Designing a minibinder against a DUF2383 domain-containing protein from Chondromyces

Target sequence: MAIMGNDKTVIDLLNELIELEYEAIEAYEAAVGRVEESRDRARIQGFLGEHLRQVRELCALVRQLGGEPASASDLKQMLKRGKVVIVGLFGDRPVLEAMKVNEAESERLHERIAARPGLPDAVRLVLRKHLATEHRHHDWIVDRLDAGAGLLRL

Starting binder sequence: MKEEEKKKLLKEAEEVEKALFEIAIKELKELFKSGKATIAKVRRIFRAFERSLRVLESVLERMLKEVEER

Structure prediction before any mutation:
Amino acid sequence: MAIMGNDKTVIDLLNELIELEYEAIEAYEAAVGRVEESRDRARIQGFLGEHLRQVRELCALVRQLGGEPASASDLKQMLKRGKVVIVGLFGDRPVLEAMKVNEAESERLHERIAARPGLPDAVRLVLRKHLATEHRHHDWIVDRLDAGAGLLRL
Amino acid sequence: MKEEEKKKLLKEAEEVEKALFEIAIKELKELFKSGKATIAKVRRIFRAFERSLRVLESVLERMLKEVEER
């Protein structure tokens, strides 16, 4: 295909997004198990489902561009051990902070990639859809963190 | 009273940073031992470590603000 020589950098950036999505999934899974209020837990579960869909879409884009998608297994144990350490010393509050950090980082990276000149339209469209979702997730999380400790059993 | 709380936060942050660093080092050692080390995989480990430090930073910022507001 005429554009395959230029897609190597796009593939690398999409894999960075996939890494962020796996990190987000770990944070959301931890949060689901720790949120006491049932409406908030259902909301977080919904966000988790959206992240699972997003990673599948990103993996498909990488494959369509001729690349190899980043694997969940590369980082899973490191991420789980890191969460155990932070939660062990600071309690469950860091779980919400991890969700916030991941959403902010993902939002920034989506914007950076979507702004690249020469990005295929199909890739840009997927990233814009994901960005709208990330923005909605981030706003909800920030609102709950600002409302105080009622969200978690903190 | 506030200074004792800040000293406790610093001590807890130090413990967490040391533990996160040891986890990252362990993952890097396992990667090279596996014979499958690549630039991309090394970068993933360091990026994950960096993000875990950003989570710690966010936690400390919020907790310090709460101490200062009391």

All structures here are computed rather than measured, and each effect comes from comparing predicted interfaces.

The first mutant, Glu12Asn/Glu15Arg/Phe49Leu/Arg51Gly, is predicted to be harmless, and the starting design remains the baseline. On the binder's first helix, Asn12 hydrogen-bonds to the backbone of target Leu89, and Arg15 leans on that leucine. On the second, position 49 only grazes target Met78 with either side chain, while Gly51 gives up arginine's contact with target Leu20 and salt bridge to target Glu23. Gains and losses may cancel.

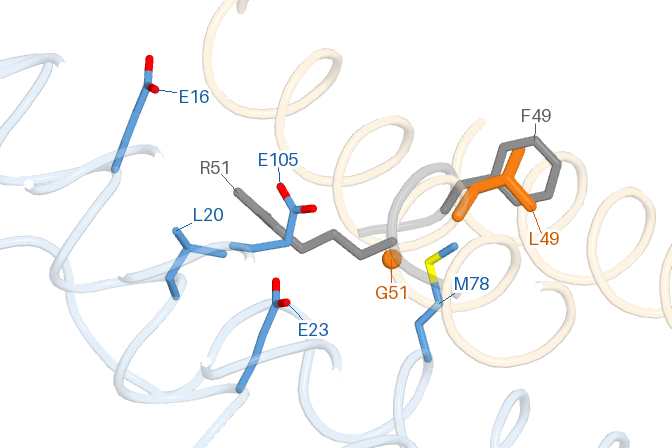
Arg51Gly and Phe49Leu near target Leu20, Glu23 and Met78, with old side chains gray, new ones orange and target residues blue. Each close-up shows one of several predicted models, with close polar atoms joined by dashes; the text goes by what most predictions agree on, which may be fewer bonds.

Val59Ile is predicted to leave binding unchanged and is not kept. Both side chains sit on the second helix against target Phe90, Pro94 and Glu97, so the extra carbon finds no new partner.

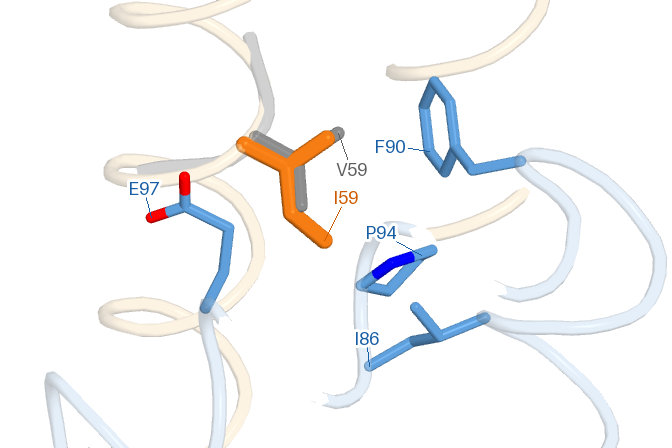
Val59Ile with target Phe90, Pro94 and Glu97.

With Arg47Val, the binder is expected to be neither stronger nor weaker, and the baseline stands. The second helix loses its salt bridges to target Glu16 and Glu19, and valine makes no lasting contact. These charge pairs seem dispensable, as they often are when water competes for them.

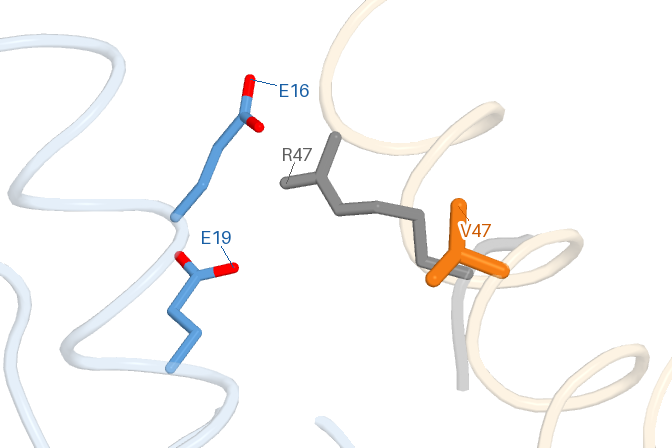
Arg47Val with target Glu16 and Glu19.

Lys26Met is predicted to be harmless and is also set aside. Methionine rests against target Arg81, where this first-helix lysine had put one positive charge near another. The relief brings no net benefit, perhaps because binder Arg44 loses contact with target Leu75.

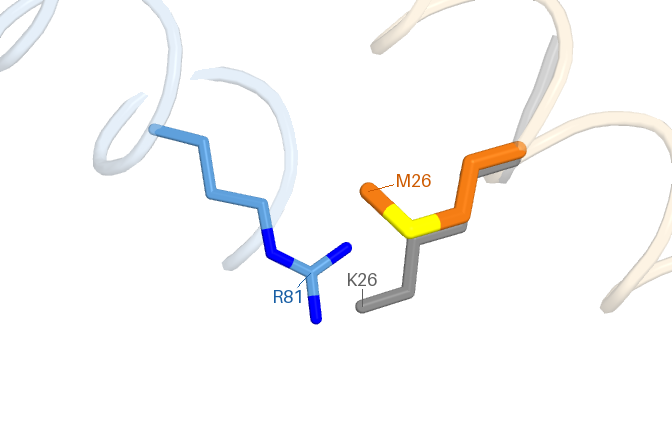
Lys26Met with target Arg81.

Ile23Glu is predicted to bind more tightly and becomes the baseline. Isoleucine, on the first helix, lay against target Met78 and Arg81; glutamate keeps only the arginine, whose charge it complements. The pose also shifts: binder Leu20 gains target Arg81 and Val84, and binder Val16 trades target Leu89 for Gly88. The gain may reflect both the charge match and the new seating.

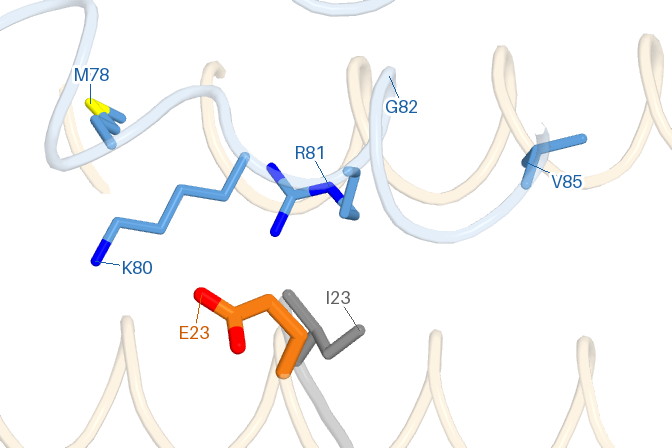
Ile23Glu with target Met78, Lys80, Arg81 and Val85.

Val16Ile is expected to give a much weaker binder and is dropped. Valine fitted against target Val85 and Gly88, whereas isoleucine loses both and only brushes Leu89. Binder Met63 also leaves target Arg93. In this setting, the larger side chain apparently fails to settle against the target.

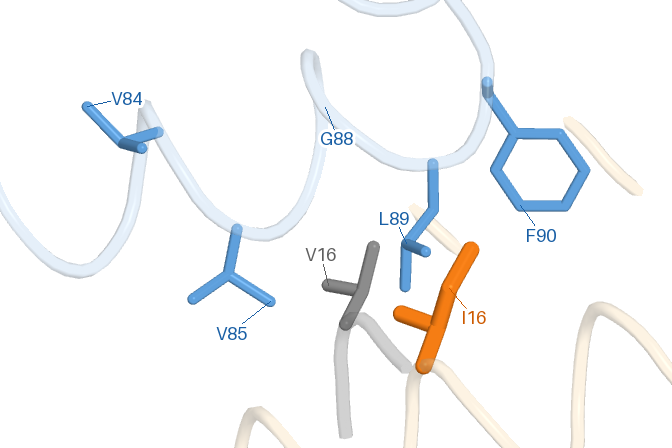
Val16Ile with target Val85, Gly88 and Leu89.

Glu12Arg/Glu27Asp/Arg51Asn/Arg62Glu is predicted to be very harmful, so the baseline holds. No reliable pose emerges, and the new contacts cannot be read. The replaced residues had engaged target Phe90 (from position 12), Met78 and Arg81 (27), Leu20 and Glu23 (51), and Glu97 and Leu145 (62). Two charges are reversed at once, but no single substitution can be blamed.

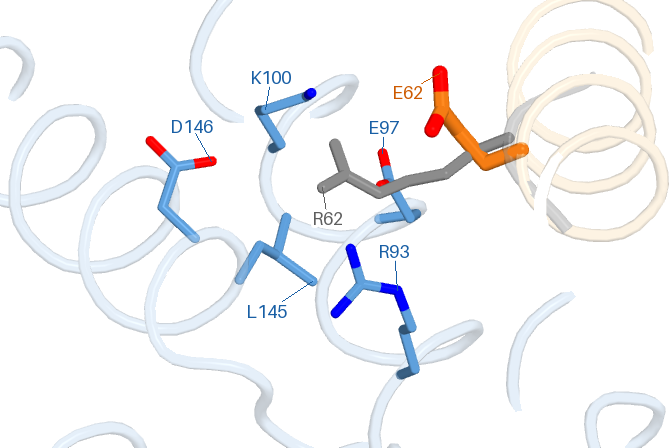
The Arg62Glu site with target Arg93, Glu97, Lys100 and Leu145.

The mutant Lys26Glu/Glu27Asp/Arg44Lys/Ala48Ile is predicted to bind more tightly, and all four substitutions enter the baseline. Glu26 has no persistent contact but removes a positive charge from beside target Lys80. Asp27 preserves the salt bridge to target Arg81, and on the second helix Lys44 preserves the one to target Glu19. Ile48 reaches target Glu23, Met78 and Arg81, filling a spot where alanine made only glancing contact. Better packing and less repulsion are both plausible causes, though neither is isolated.

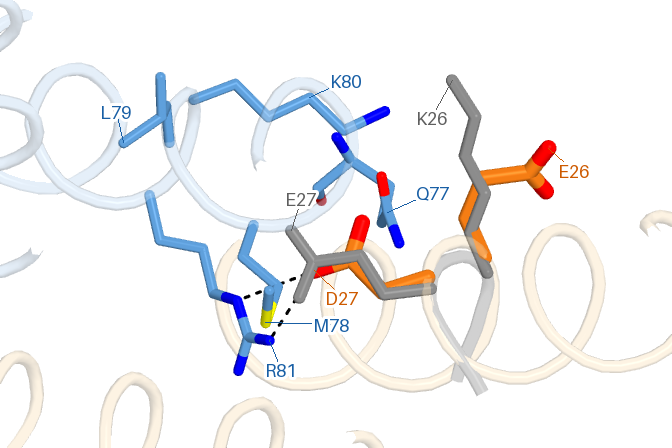
Glu27Asp and Lys26Glu with target Gln77, Met78, Lys80 and Arg81.

Val16Ile/Ile45Val is predicted to be helpful, and this pair is carried forward too. Ile16 now keeps target Val85 and Gly88 and adds Leu89, while Val45, on the second helix, touches target Met78 just as isoleucine did. The same Val16Ile was predicted to be very harmful earlier, so its fit seems to depend on the rest of the binder. The smaller residue at 45 or the preceding four substitutions may let the helices sit differently.

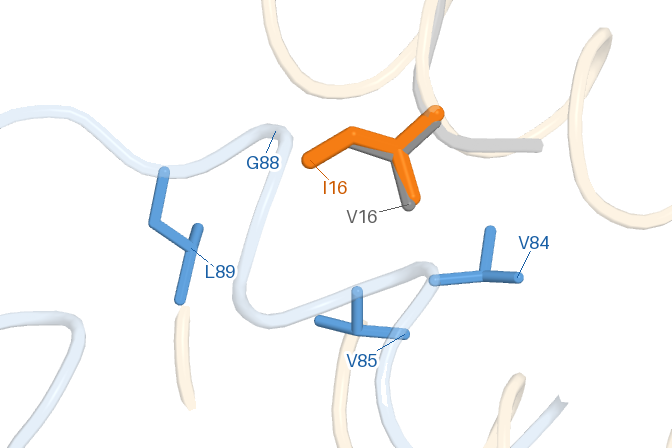
Val16Ile with target Val84, Val85, Gly88 and Leu89.

Glu12Arg/Ile16Met/Arg51Ile/Arg62Met is predicted to bind far more weakly and is discarded. Arg12 leaves target Phe90 for a hydrogen bond to the Gly88 backbone, and Met16 loses its contact with that glycine. Ile51 and Met62 still touch the target but cannot form the salt bridges to its Glu23 and Glu97. Binder Glu23 also loses the bridge it had by now formed to target Arg81. The accumulated loss of charge pairs is a likely cause.

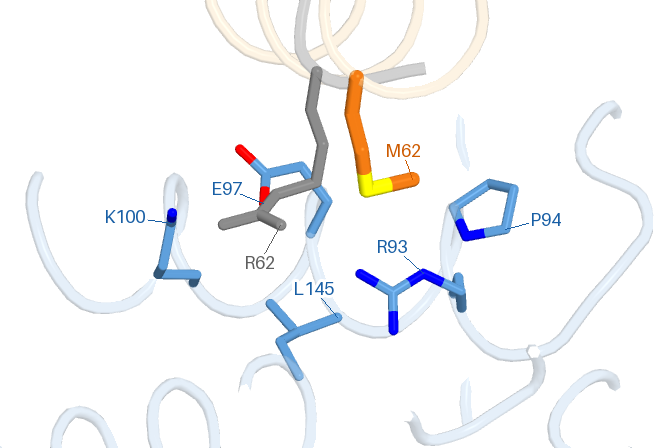
Arg62Met with target Arg93, Pro94, Glu97 and Leu145.

Ile16Val/Glu23Ile/Asp27Glu/Lys44Phe is expected to be a much weaker binder and is not adopted. The pose shifts, with Val16 exchanging target Gly88 for Phe90 and binder Leu20 leaving target Val84 and Val85. Positions 23 and 27 both lose their salt bridges to target Arg81, although binder Glu26 picks one up. Phe44 touches more of the target than lysine did but cannot pair with its Glu19. The added hydrophobic contact apparently does not make up for the disturbed arrangement.

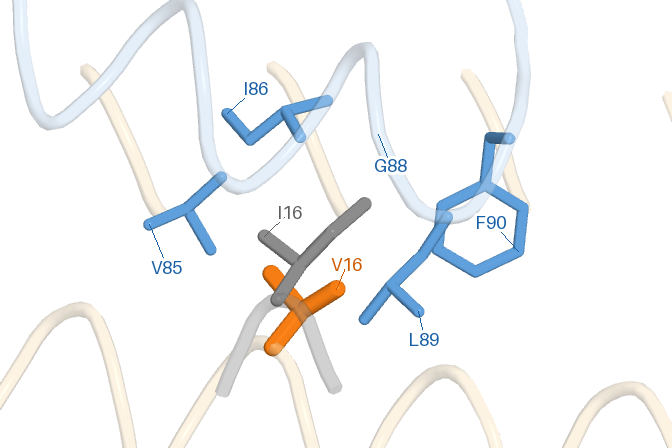
Ile16Val with target Val85, Gly88, Leu89 and Phe90.

On its own, Arg62Glu is predicted to be harmful, and the baseline keeps arginine. That arginine, late in the second helix, lies near the positive target residues Arg93 and Lys100, but it forms a salt bridge with target Glu97 and touches Leu145. Glutamate puts a like charge beside Glu97, and binder Ser58 loses its hydrogen bond to the same residue. Glu97 therefore seems to dictate the preferred charge here.

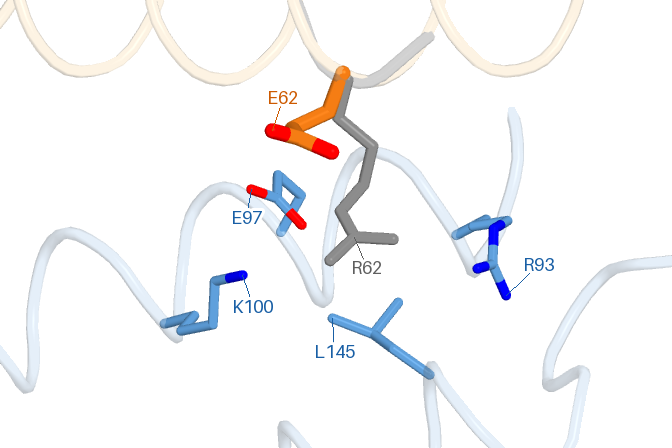
Arg62Glu with target Arg93, Glu97, Lys100 and Leu145.

Weaker binding is predicted for Val55Thr/Arg62Glu, which is also rejected. Glu62 again faces target Glu97. Thr55, on the same helix, keeps target Ala98 and Val101 but loses Val85, and brings a hydroxyl into a hydrophobic patch. Since Arg62Glu alone gives a similar outcome, threonine offers no rescue, and any cost of its own is unclear.

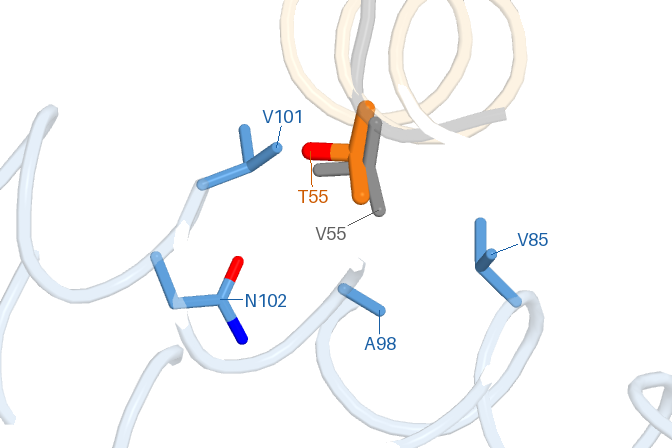
Val55Thr with target Val85, Ala98 and Val101.

Glu12Asn is predicted to be neutral and is left out. Asparagine stays against target Phe90 and adds a hydrogen bond to the Gly88 backbone. Small losses along the second helix, including the hydrogen bond from binder Ser58 to target Glu97, may offset it.

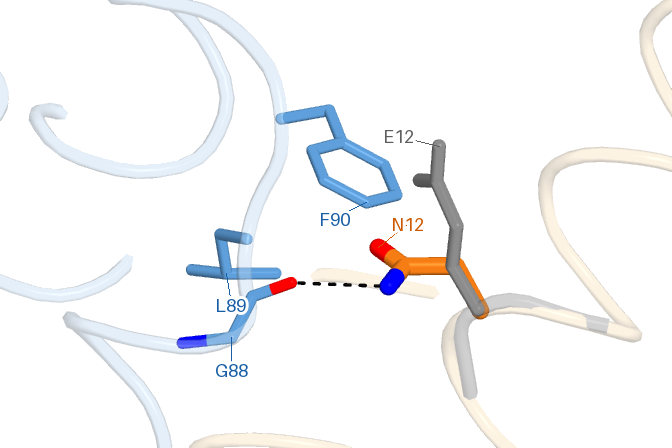
Glu12Asn with target Gly88, Leu89 and Phe90.

Glu26Pro/Arg54Val is predicted to bind much more weakly, leaving the baseline in place. The mutant has no dependable pose. Glu26 had only skimmed target Arg81, but proline lacks a backbone amide hydrogen and could distort the first helix. Valine, on the second, cannot replace the salt bridge from Arg54 to target Glu105. Either or both could be responsible.

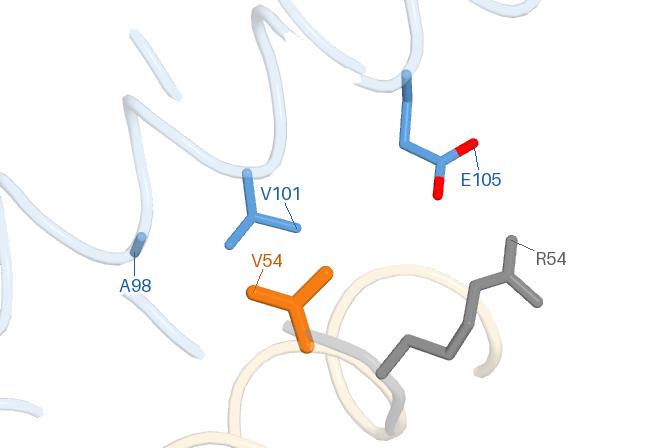
Arg54Val with target Ala98, Val101 and Glu105, the mutant superimposed on the baseline's pose.

Leu20Ile in the binder is predicted to be harmless and is not retained. Both isomers cover target Val84 and Val85, so this patch seems to accept either shape. A new salt bridge between binder Glu26 and target Arg81 brings no overall gain.

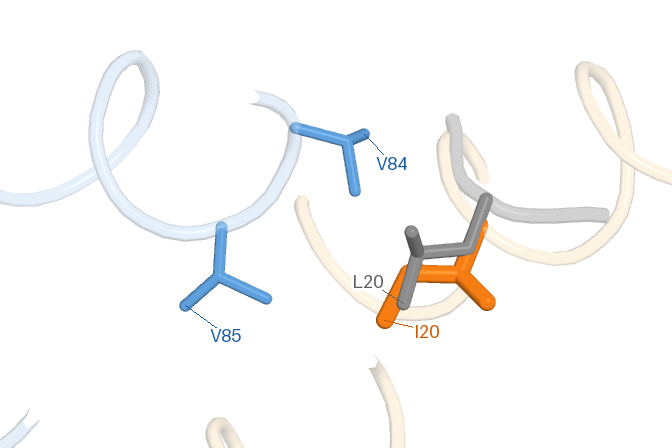
Leu20Ile with target Val84 and Val85.

Reverting the binder with Glu23Ile is expected to make it weaker, so glutamate stays. Isoleucine touches target Arg81 and Val84 but forfeits the salt bridge to the arginine. This agrees with the earlier forward substitution and suggests that charge matters more here than hydrophobic contact.

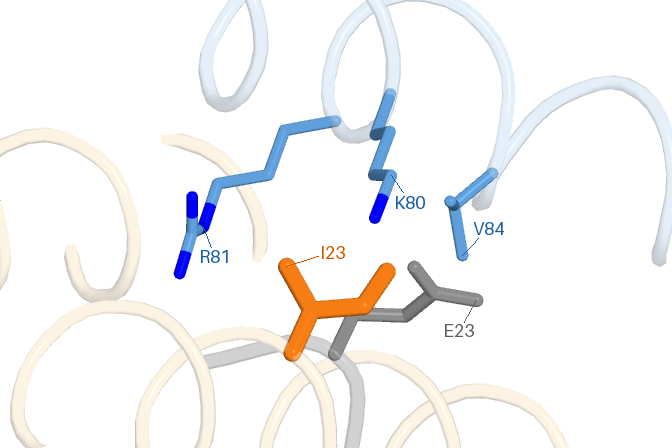
Glu23Ile with target Lys80, Arg81 and Val84.

Asp27Asn is predicted to be harmful, and aspartate is kept. Asparagine is nearly the same size but uncharged, and it only grazes target Gln77, Met78 and Arg81. Both its own salt bridge to Arg81 and that of binder Glu23 are lost, which suggests that the two acids hold the arginine together.

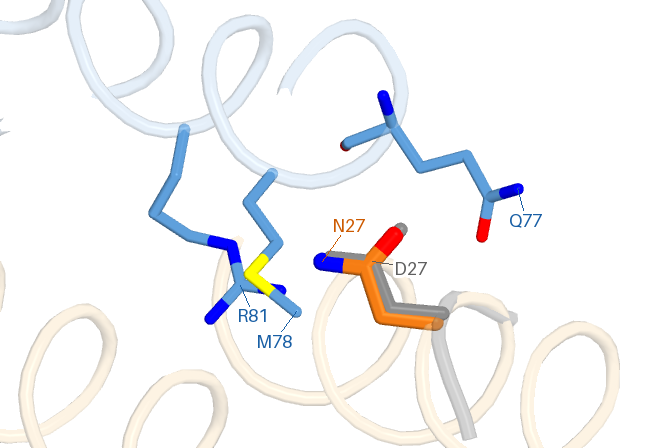
Asp27Asn with target Gln77, Met78 and Arg81.

The best design overall carries Val16Ile/Ile23Glu/Lys26Glu/Glu27Asp/Arg44Lys/Ile45Val/Ala48Ile. It is predicted to bind far more tightly than the starting design, with a confidently modelled interface.

Final binder sequence: MKEEEKKKLLKEAEEIEKALFEEAIEDLKELFKSGKATIAKVRKVFRIFERSLRVLESVLERMLKEVEER

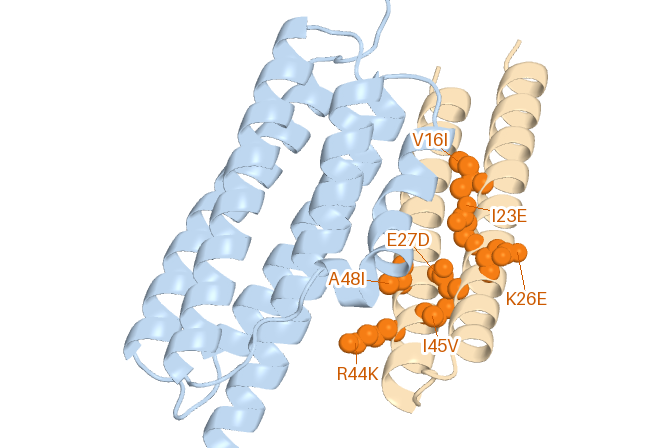
The whole final complex, with the target pale blue, the binder pale orange and side chains that differ from the start as orange spheres.

The predictions favor a binder that covers the target's hydrophobic surface and matches the charges around it. The clearest preferences, each backed by a single substitution, are for acids at binder positions 23 and 27, paired with target Arg81, and for arginine at 62, paired with target Glu97. Binder Lys44, Arg51, Arg54 and Glu66 add salt bridges to target Glu19, Glu23, Glu105 and Arg93, respectively, though their individual worth is not established.

The packing comes largely from aliphatic side chains. Binder Ile16 and Leu20 cover the target from Val84 to Leu89, Val45 and Ile48 meet target Met78, and Val55 and Val59 sit by target Ala98 and its neighbours. Positions 20 and 59 tolerated isoleucine when tested, whereas the choice between valine and isoleucine at 16 depends on the surrounding sequence.

The predictions argue against removing either acid beside target Arg81 or placing an acid opposite target Glu97. Proline within a helix and stripping several salt bridges at once also look risky, although both were seen only in combined mutants. An extra hydrogen bond from binder position 12, or the salt bridges from 47, made little predicted difference.